Side-chain variants of a minibinder against 1-acyl-sn-glycerol-3-phosphate acyltransferase

The starting design was a 65-residue, three-helix minibinder that lay with its first and third helices against a largely hydrophobic surface of 1-acyl-sn-glycerol-3-phosphate acyltransferase from Chloroflexota.

Target sequence: MTLSQKILLTICKPLLNILFFWKAEGRENIPLTGPFILVANHVHLLDPFFLLFSFPRWIHFMAKEELFRSPFLRPWLRWGGALSIRRRGKIKEKQELLKRTRNTLEQGLILGMFPEGSRSQDGKLKKGKPGSAVIASKANVPILPVGIVGTDKIKGISWLWKRPSIVINIGKPFRLPSTNNNMSKSQRELLTTQLMREIAALLPPEYQGVYKEHEH

Starting design: PTEFEEFLEAARKFERDGSNPDVRESYRIVADRAERFREAVGPENDELALMFASALFFLIELIHQ

Backbone model:
Amino acid sequence: MTLSQKILLTICKPLLNILFFWKAEGRENIPLTGPFILVANHVHLLDPFFLLFSFPRWIHFMAKEELFRSPFLRPWLRWGGALSIRRRGKIKEKQELLKRTRNTLEQGLILGMFPEGSRSQDGKLKKGKPGSAVIASKANVPILPVGIVGTDKIKGISWLWKRPSIVINIGKPFRLPSTNNNMSKSQRELLTTQLMREIAALLPPEYQGVYKEHEH
Amino acid sequence: PTEFEEFLEAARKFERDGSNPDVRESYRIVADRAERFREAVGPENDELALMFASALFFLIELIHQ
């Protein structure tokens, strides 16, 4: 963690407490050492910041390469140590992404992913992208699921005085079956569903979306 | 051009070409304040000026979402 990252967390955390009624639950589940992959639902621009303030260790988020072309976002992505990913599905590009991911994890760092691939417009969990489950499975490290609740209420300017209620639910680490072999489409979908259900279990039923369990 | 100058030009473009008057005014304020801050901290501190400008941009995005 850089000096500027430590300064941000120290100075801005009290501001976050003033602007929001927020809490993190399950901090005892966070591995104190070693690499892991964090997976969370994604609704709001502030989600990565709530995660960073909830954790004692810096999280290196994956971000689409096109976001690095924005003059507005690029400074934040670079400062945060985000990993750039290409959307192209060529085998060499996928192998290079896995190599970069493995290198990050071998340094003992935390990799953060939003498996939905984009922010949810209605606040409800969307179908996960298979790439996240493939990365998580091949990395062969613990996966820490996190549910972010309430950031769908951060709208317009009114949140400055309404103080929305935000809860970060940190679940227990789990593992996906690990393999170096190519996966079939059905295997990727099964792993994706397994990963997304771990996130959904940390969300209230109204936020579980397409992974909401049906009774009976 | 530097990353700060690229940021500033993008903000000025939104100021000129934006469809929402409130958004255009917000980008005008961001560009003006970022430029004043850069003048105050000097050209050797462009990274600091860029992070200040990016923080202002983030506030605008939170307000206009």

Binder residues F7, A10, A11, F14, Y27 and F57 surrounded F72 in a target loop. Nearby, binder E3 formed salt bridges with target R74 and R78, and binder E6 paired with R74. The third helix ran from target P75, W76 and W79 toward L45, L46, F49 and W159.

All structures and effects on binding were computed, and none was tested by experiment. Each step made one mutation in the parent sequence, meaning the best design up to that point.

1. Changing E to R at position 61 left predicted affinity about the same. In the third helix, E61 had only grazed target L45. Arginine rested against that leucine but brought its positive charge near target R119, so added contact and repulsion may have offset each other. The mutation was not kept.

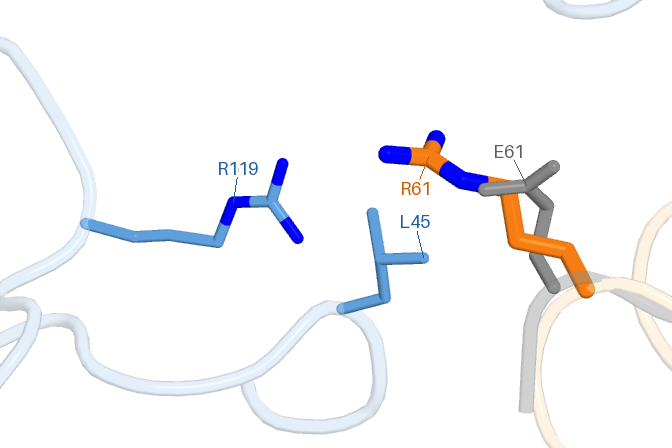
E to R at position 61 beside target L45 and R119, with the old side chain gray, the new one orange and target residues blue. Here and below, any dashes link polar atoms that lie close in one sampled model; the discussion ignores those that don't recur across predictions.

2. With E to A at position 6, the modelled interaction got weaker, and the parent sequence stood. This first-helix glutamate had lain against target P71 and formed a salt bridge with R74. The variant could not be placed reliably, plausibly because alanine has neither the reach nor the charge to engage that arginine.

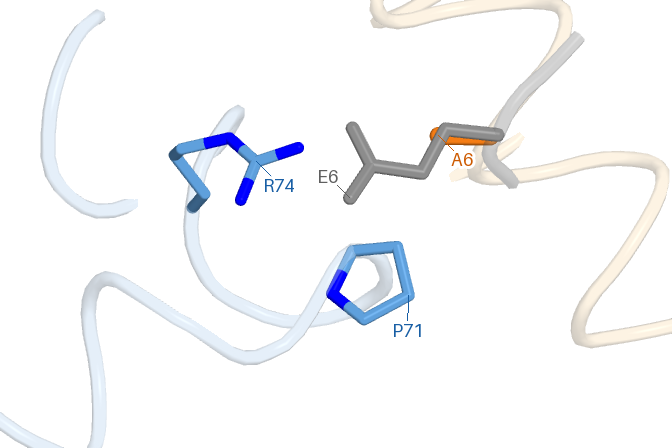
E to A at position 6, with target P71 and R74.

3. The mutation F to Y at position 58 made no appreciable difference to predicted binding and was set aside. From the third helix, F58 had contacted target L45, L46 and F49. Tyrosine exchanged L46 for W76 and hydrogen-bonded to the L45 backbone. Binder S54 also gained a hydrogen bond to the target F72 backbone, and binder L62 reached target L45. The cost of taking a hydroxyl out of water may have cancelled these additions.

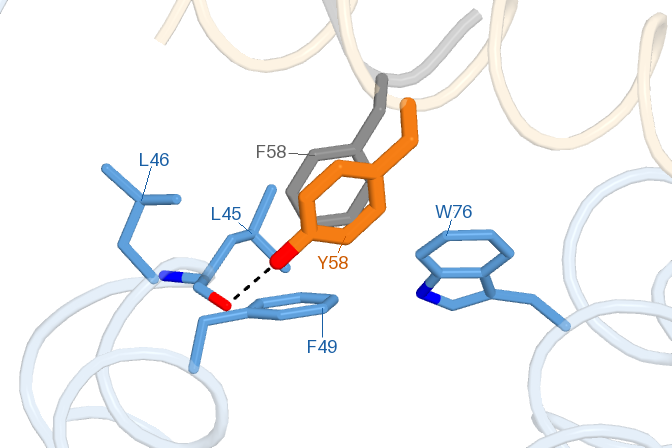
F to Y at position 58, with target L45, L46, F49 and W76.

4. Predicted affinity fell with L to D at position 62, so leucine stayed. Near the end of the third helix, it had sat against target L46 and W159. The variant's placement was uncertain, but a short, charged side chain is probably a poor partner for these hydrophobic residues.

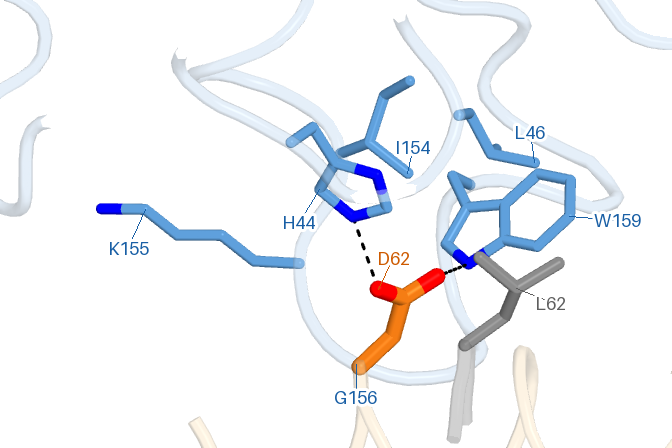
L to D at position 62, with target H44, L46, I154, K155, G156 and W159.

5. Mutating L to M at position 50 caused a large predicted loss and was rejected. L50, in the third helix, had leaned on target P75, whereas the variant had no dependable binding mode. Both side chains are hydrophobic, which suggests that leucine's branched shape or lower flexibility mattered.

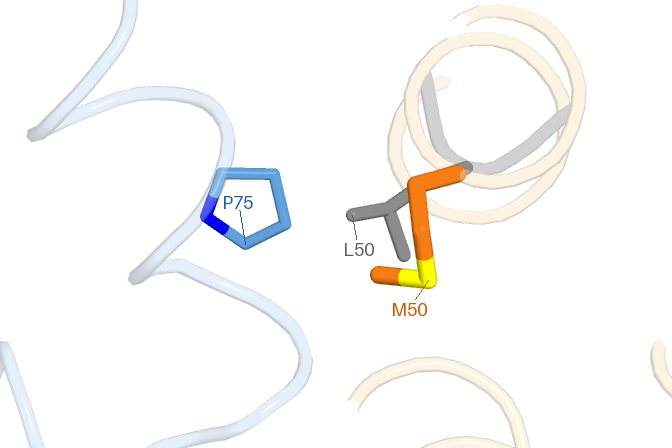
L to M at position 50, with target P75.

6. The variant with V to A at position 30 was predicted to bind more weakly and was dropped. V30, in the second helix, had no consistent contact with the target, and the variant's position was unresolved, so contacts did not explain the loss. Valine may have supported the binder's own fold.

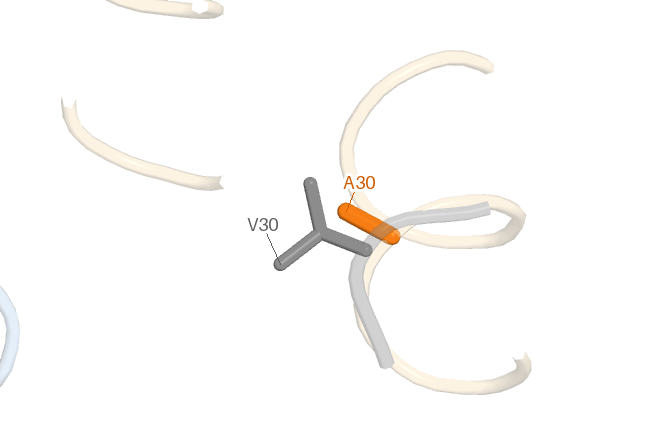
V to A at position 30, with no target residue close enough to draw.

7. A predicted loss followed A to G at position 11, and alanine was retained. Its place in the first helix had put it against target F72, while the glycine variant gave no trustworthy complex. Removing the methyl group may have both reduced that contact and loosened the helix.

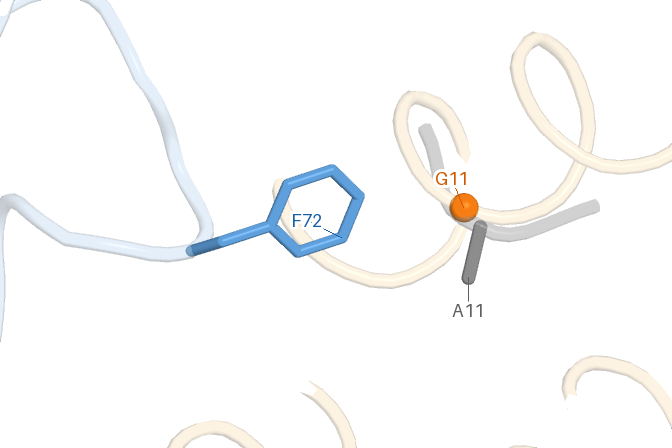
A to G at position 11, with target F72.

8. After A to S at position 10, the modelled interaction was essentially unchanged, and the parent sequence remained. Serine kept this first-helix position in contact with target F72, and binder A55 gained contact with target W76. The site apparently tolerated a hydroxyl on a side chain that stayed small.

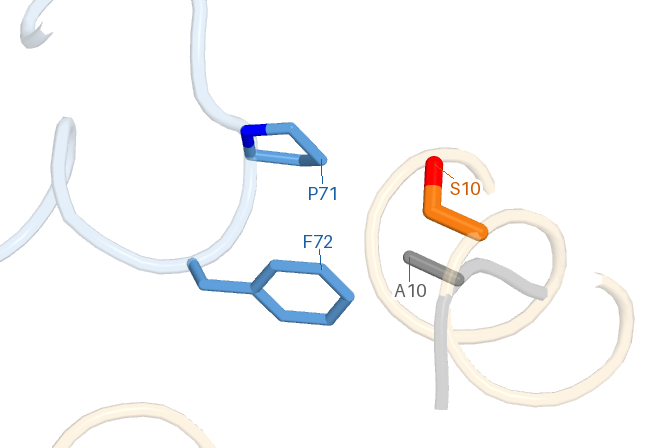
A to S at position 10, with target P71 and F72.

9. Changing F to N at position 57 raised predicted affinity, and the variant became the parent sequence. F57, in the third helix, had touched target F72 and L73. Asparagine kept only F72, and the backbone hydrogen bond between binder Q65 and target G156 disappeared. These losses did not account for the gain, although a smaller residue may have eased crowding around the target loop.

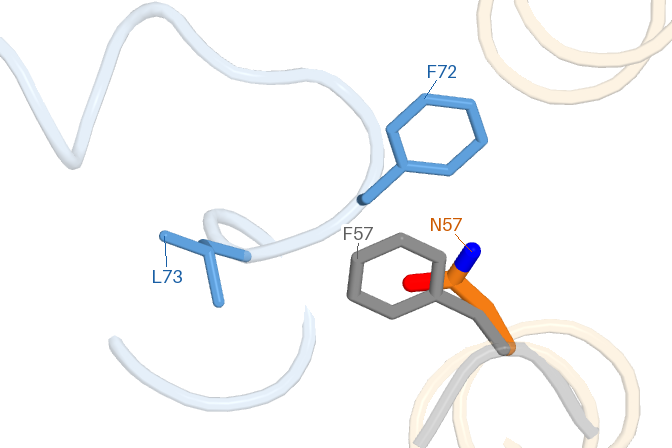
F to N at position 57, with target F72 and L73.

10. Made with N57 present, L to M at position 50 lowered predicted affinity sharply and was discarded. Leucine had still contacted target P75, and methionine again left the binding mode unclear. The repeat supported a preference for leucine's shape with either residue at binder position 57.

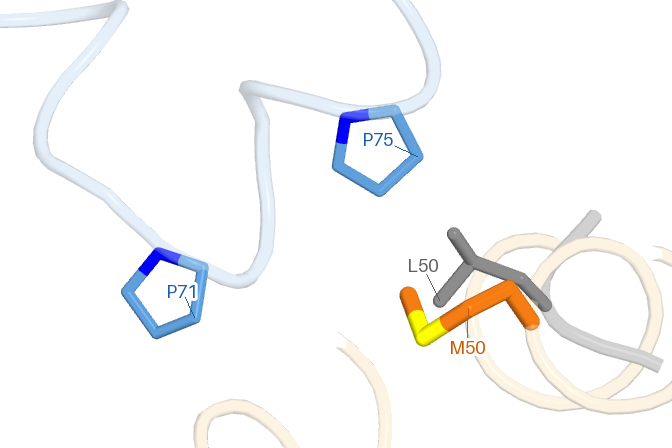
L to M at position 50, with target P71 and P75.

11. The modelled interaction got much weaker with F to Q at position 7, which was not adopted. The ring of F7 had extended from the first helix to target F72. No reliable arrangement emerged with glutamine, whose flexible, polar side chain probably could not replace the contact between aromatic rings.

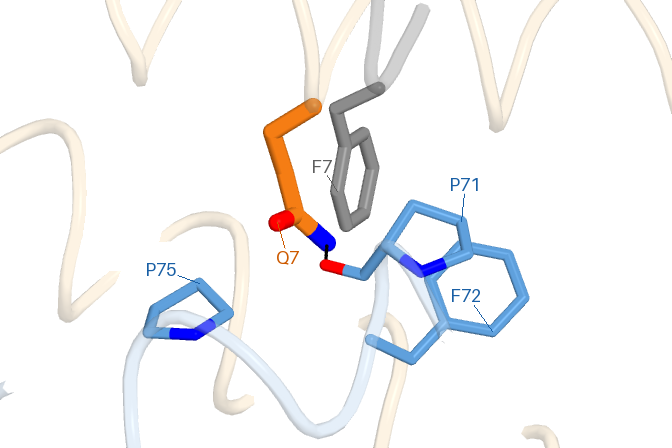
F to Q at position 7, with target P71, F72 and P75.

12. Mutating S to F at position 54 brought a large predicted loss, so serine remained. In the middle of the third helix, it had nestled against target P75 and W76, with a hydrogen bond to W76 involving the backbone. The variant could not be positioned with confidence. A phenyl ring was probably too bulky for so close an approach.

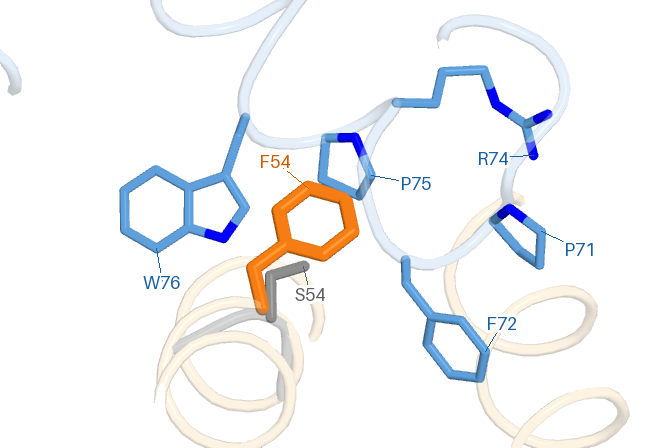
S to F at position 54, with the variant laid onto the parent sequence's pose beside target P71, F72, R74, P75 and W76.

13. With E to K at position 3, the design was predicted to bind far more weakly and was rejected. E3, at the start of the first helix, had formed salt bridges with target R74 and R78. The variant's contacts were uncertain, but reversing the charge presumably turned attraction into repulsion.

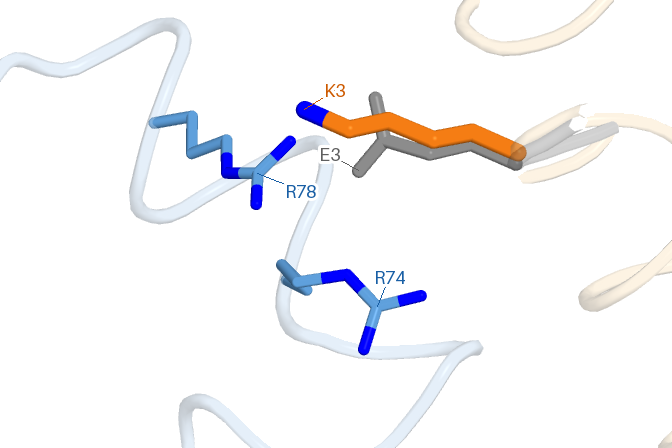
E to K at position 3, with the variant laid onto the parent sequence's pose beside target R74 and R78.

14. The mutation A to I at position 55 gave a predicted gain and joined N57 in the parent sequence. From the third helix, alanine had scarcely reached target W76, whereas isoleucine settled against it. The larger hydrophobic side chain probably filled spare room beside the tryptophan.

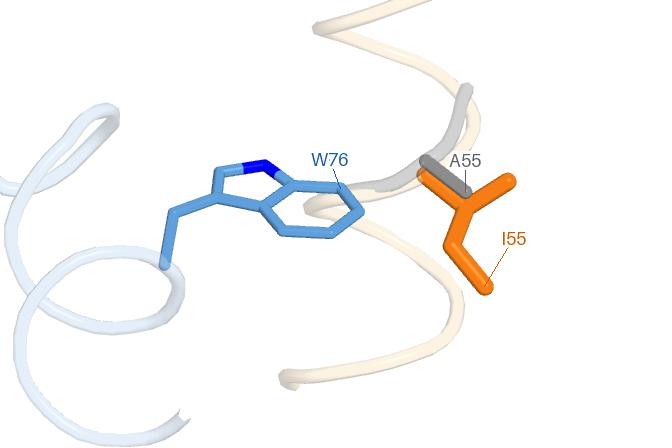
A to I at position 55, with target W76.

15. Predicted affinity fell steeply after E to I at position 3, and glutamate was kept. It had lain along target R74 while pairing with both R74 and R78, and without it no convincing complex emerged. Because isoleucine is uncharged, loss of the salt bridges could explain both this result and the lysine result, even without repulsion.

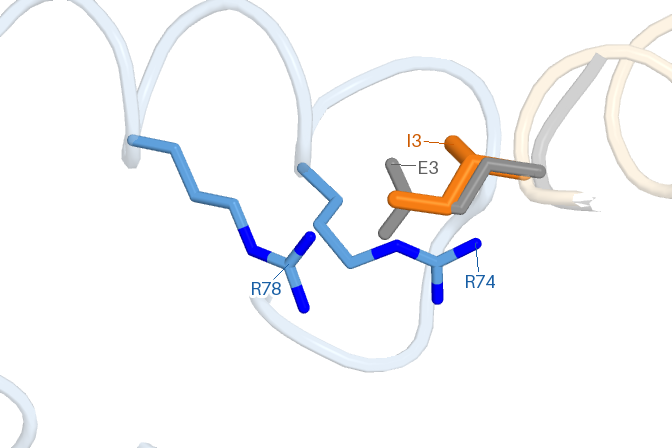
E to I at position 3, with the variant laid onto the parent sequence's pose beside target R74 and R78.

16. With F to D at position 14, the modelled interaction got stronger, and the mutation was carried forward. F14, in the first helix, had pressed against target F72. Aspartate only brushed that ring, and binder N57 lost its contact with it. The contacts offered no direct explanation, though removing a bulky neighbour may have let the target loop sit more comfortably.

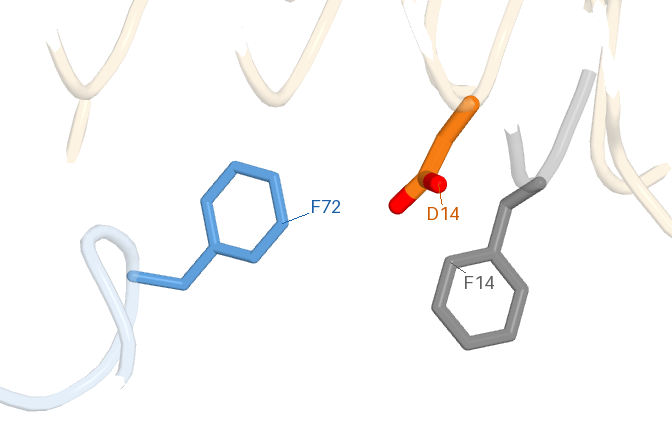
F to D at position 14, with target F72.

17. Changing M to H at position 51 produced a large predicted loss and was not retained. M51, in the third helix, had fitted among target S4, I7, L8 and W79. Histidine lost L8, kept the others and hydrogen-bonded to S4. Binder L62 also gained a backbone hydrogen bond with target W159, and binder I63 met target I157. These additions apparently could not compensate for a rigid, polar ring in a mostly hydrophobic site.

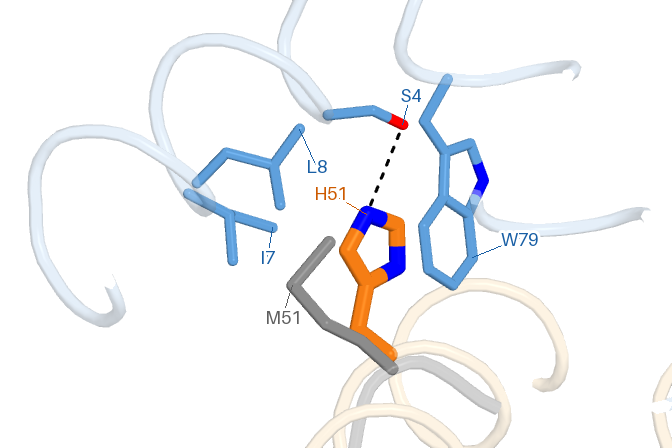
M to H at position 51, with target S4, I7, L8 and W79.

18. Predicted affinity held about level with D to M at position 14, so the parent sequence stood. Methionine restored the contact with target F72 that aspartate had hardly made. The similar result for such different residues suggested that the earlier gain came from removing phenylalanine rather than from adding a charge.

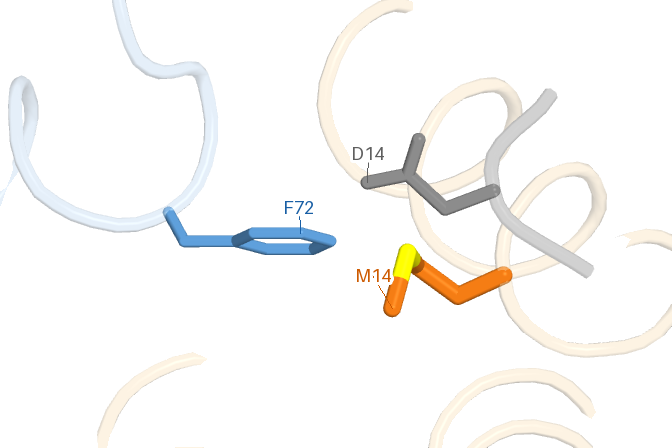
D to M at position 14, with target F72.

The best design overall came from step 16 and combined F to N at position 57, A to I at position 55 and F to D at position 14. It was predicted to bind far more tightly than the starting design, and its interface was modelled with confidence.

Final design: PTEFEEFLEAARKDERDGSNPDVRESYRIVADRAERFREAVGPENDELALMFASILNFLIELIHQ

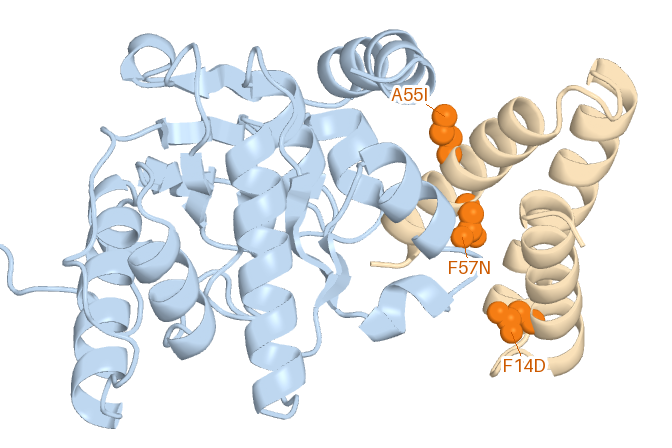
The whole final complex, with the target pale blue, the binder pale orange and side chains that differ from the start as orange spheres.

Against this target, the predictions favored a hydrophobic third helix. In the final model, binder L50 met target P75 and W79, M51 lay among target S4, I7, L8 and W79, and I55 met target C12 and W76. Further along, binder F58, where tyrosine did about as well, covered target L45, L46 and F49, and binder L62 met target L46 and W159. Acidic residues were favored opposite target R74 and R78, at binder positions 3 and 6. Binder E47 also paired with target R78 but was never varied.

Around target F72, the predictions favored phenylalanine at binder position 7, alanine at 11 and a small residue at 10, with asparagine at 57 and aspartate or methionine at 14 in place of further phenyl rings. They argued against removing the acids at 3 and 6, placing a bulky ring at 54, introducing polar residues at 51 or 62, trimming V30 or A11, or exchanging L50 even for methionine.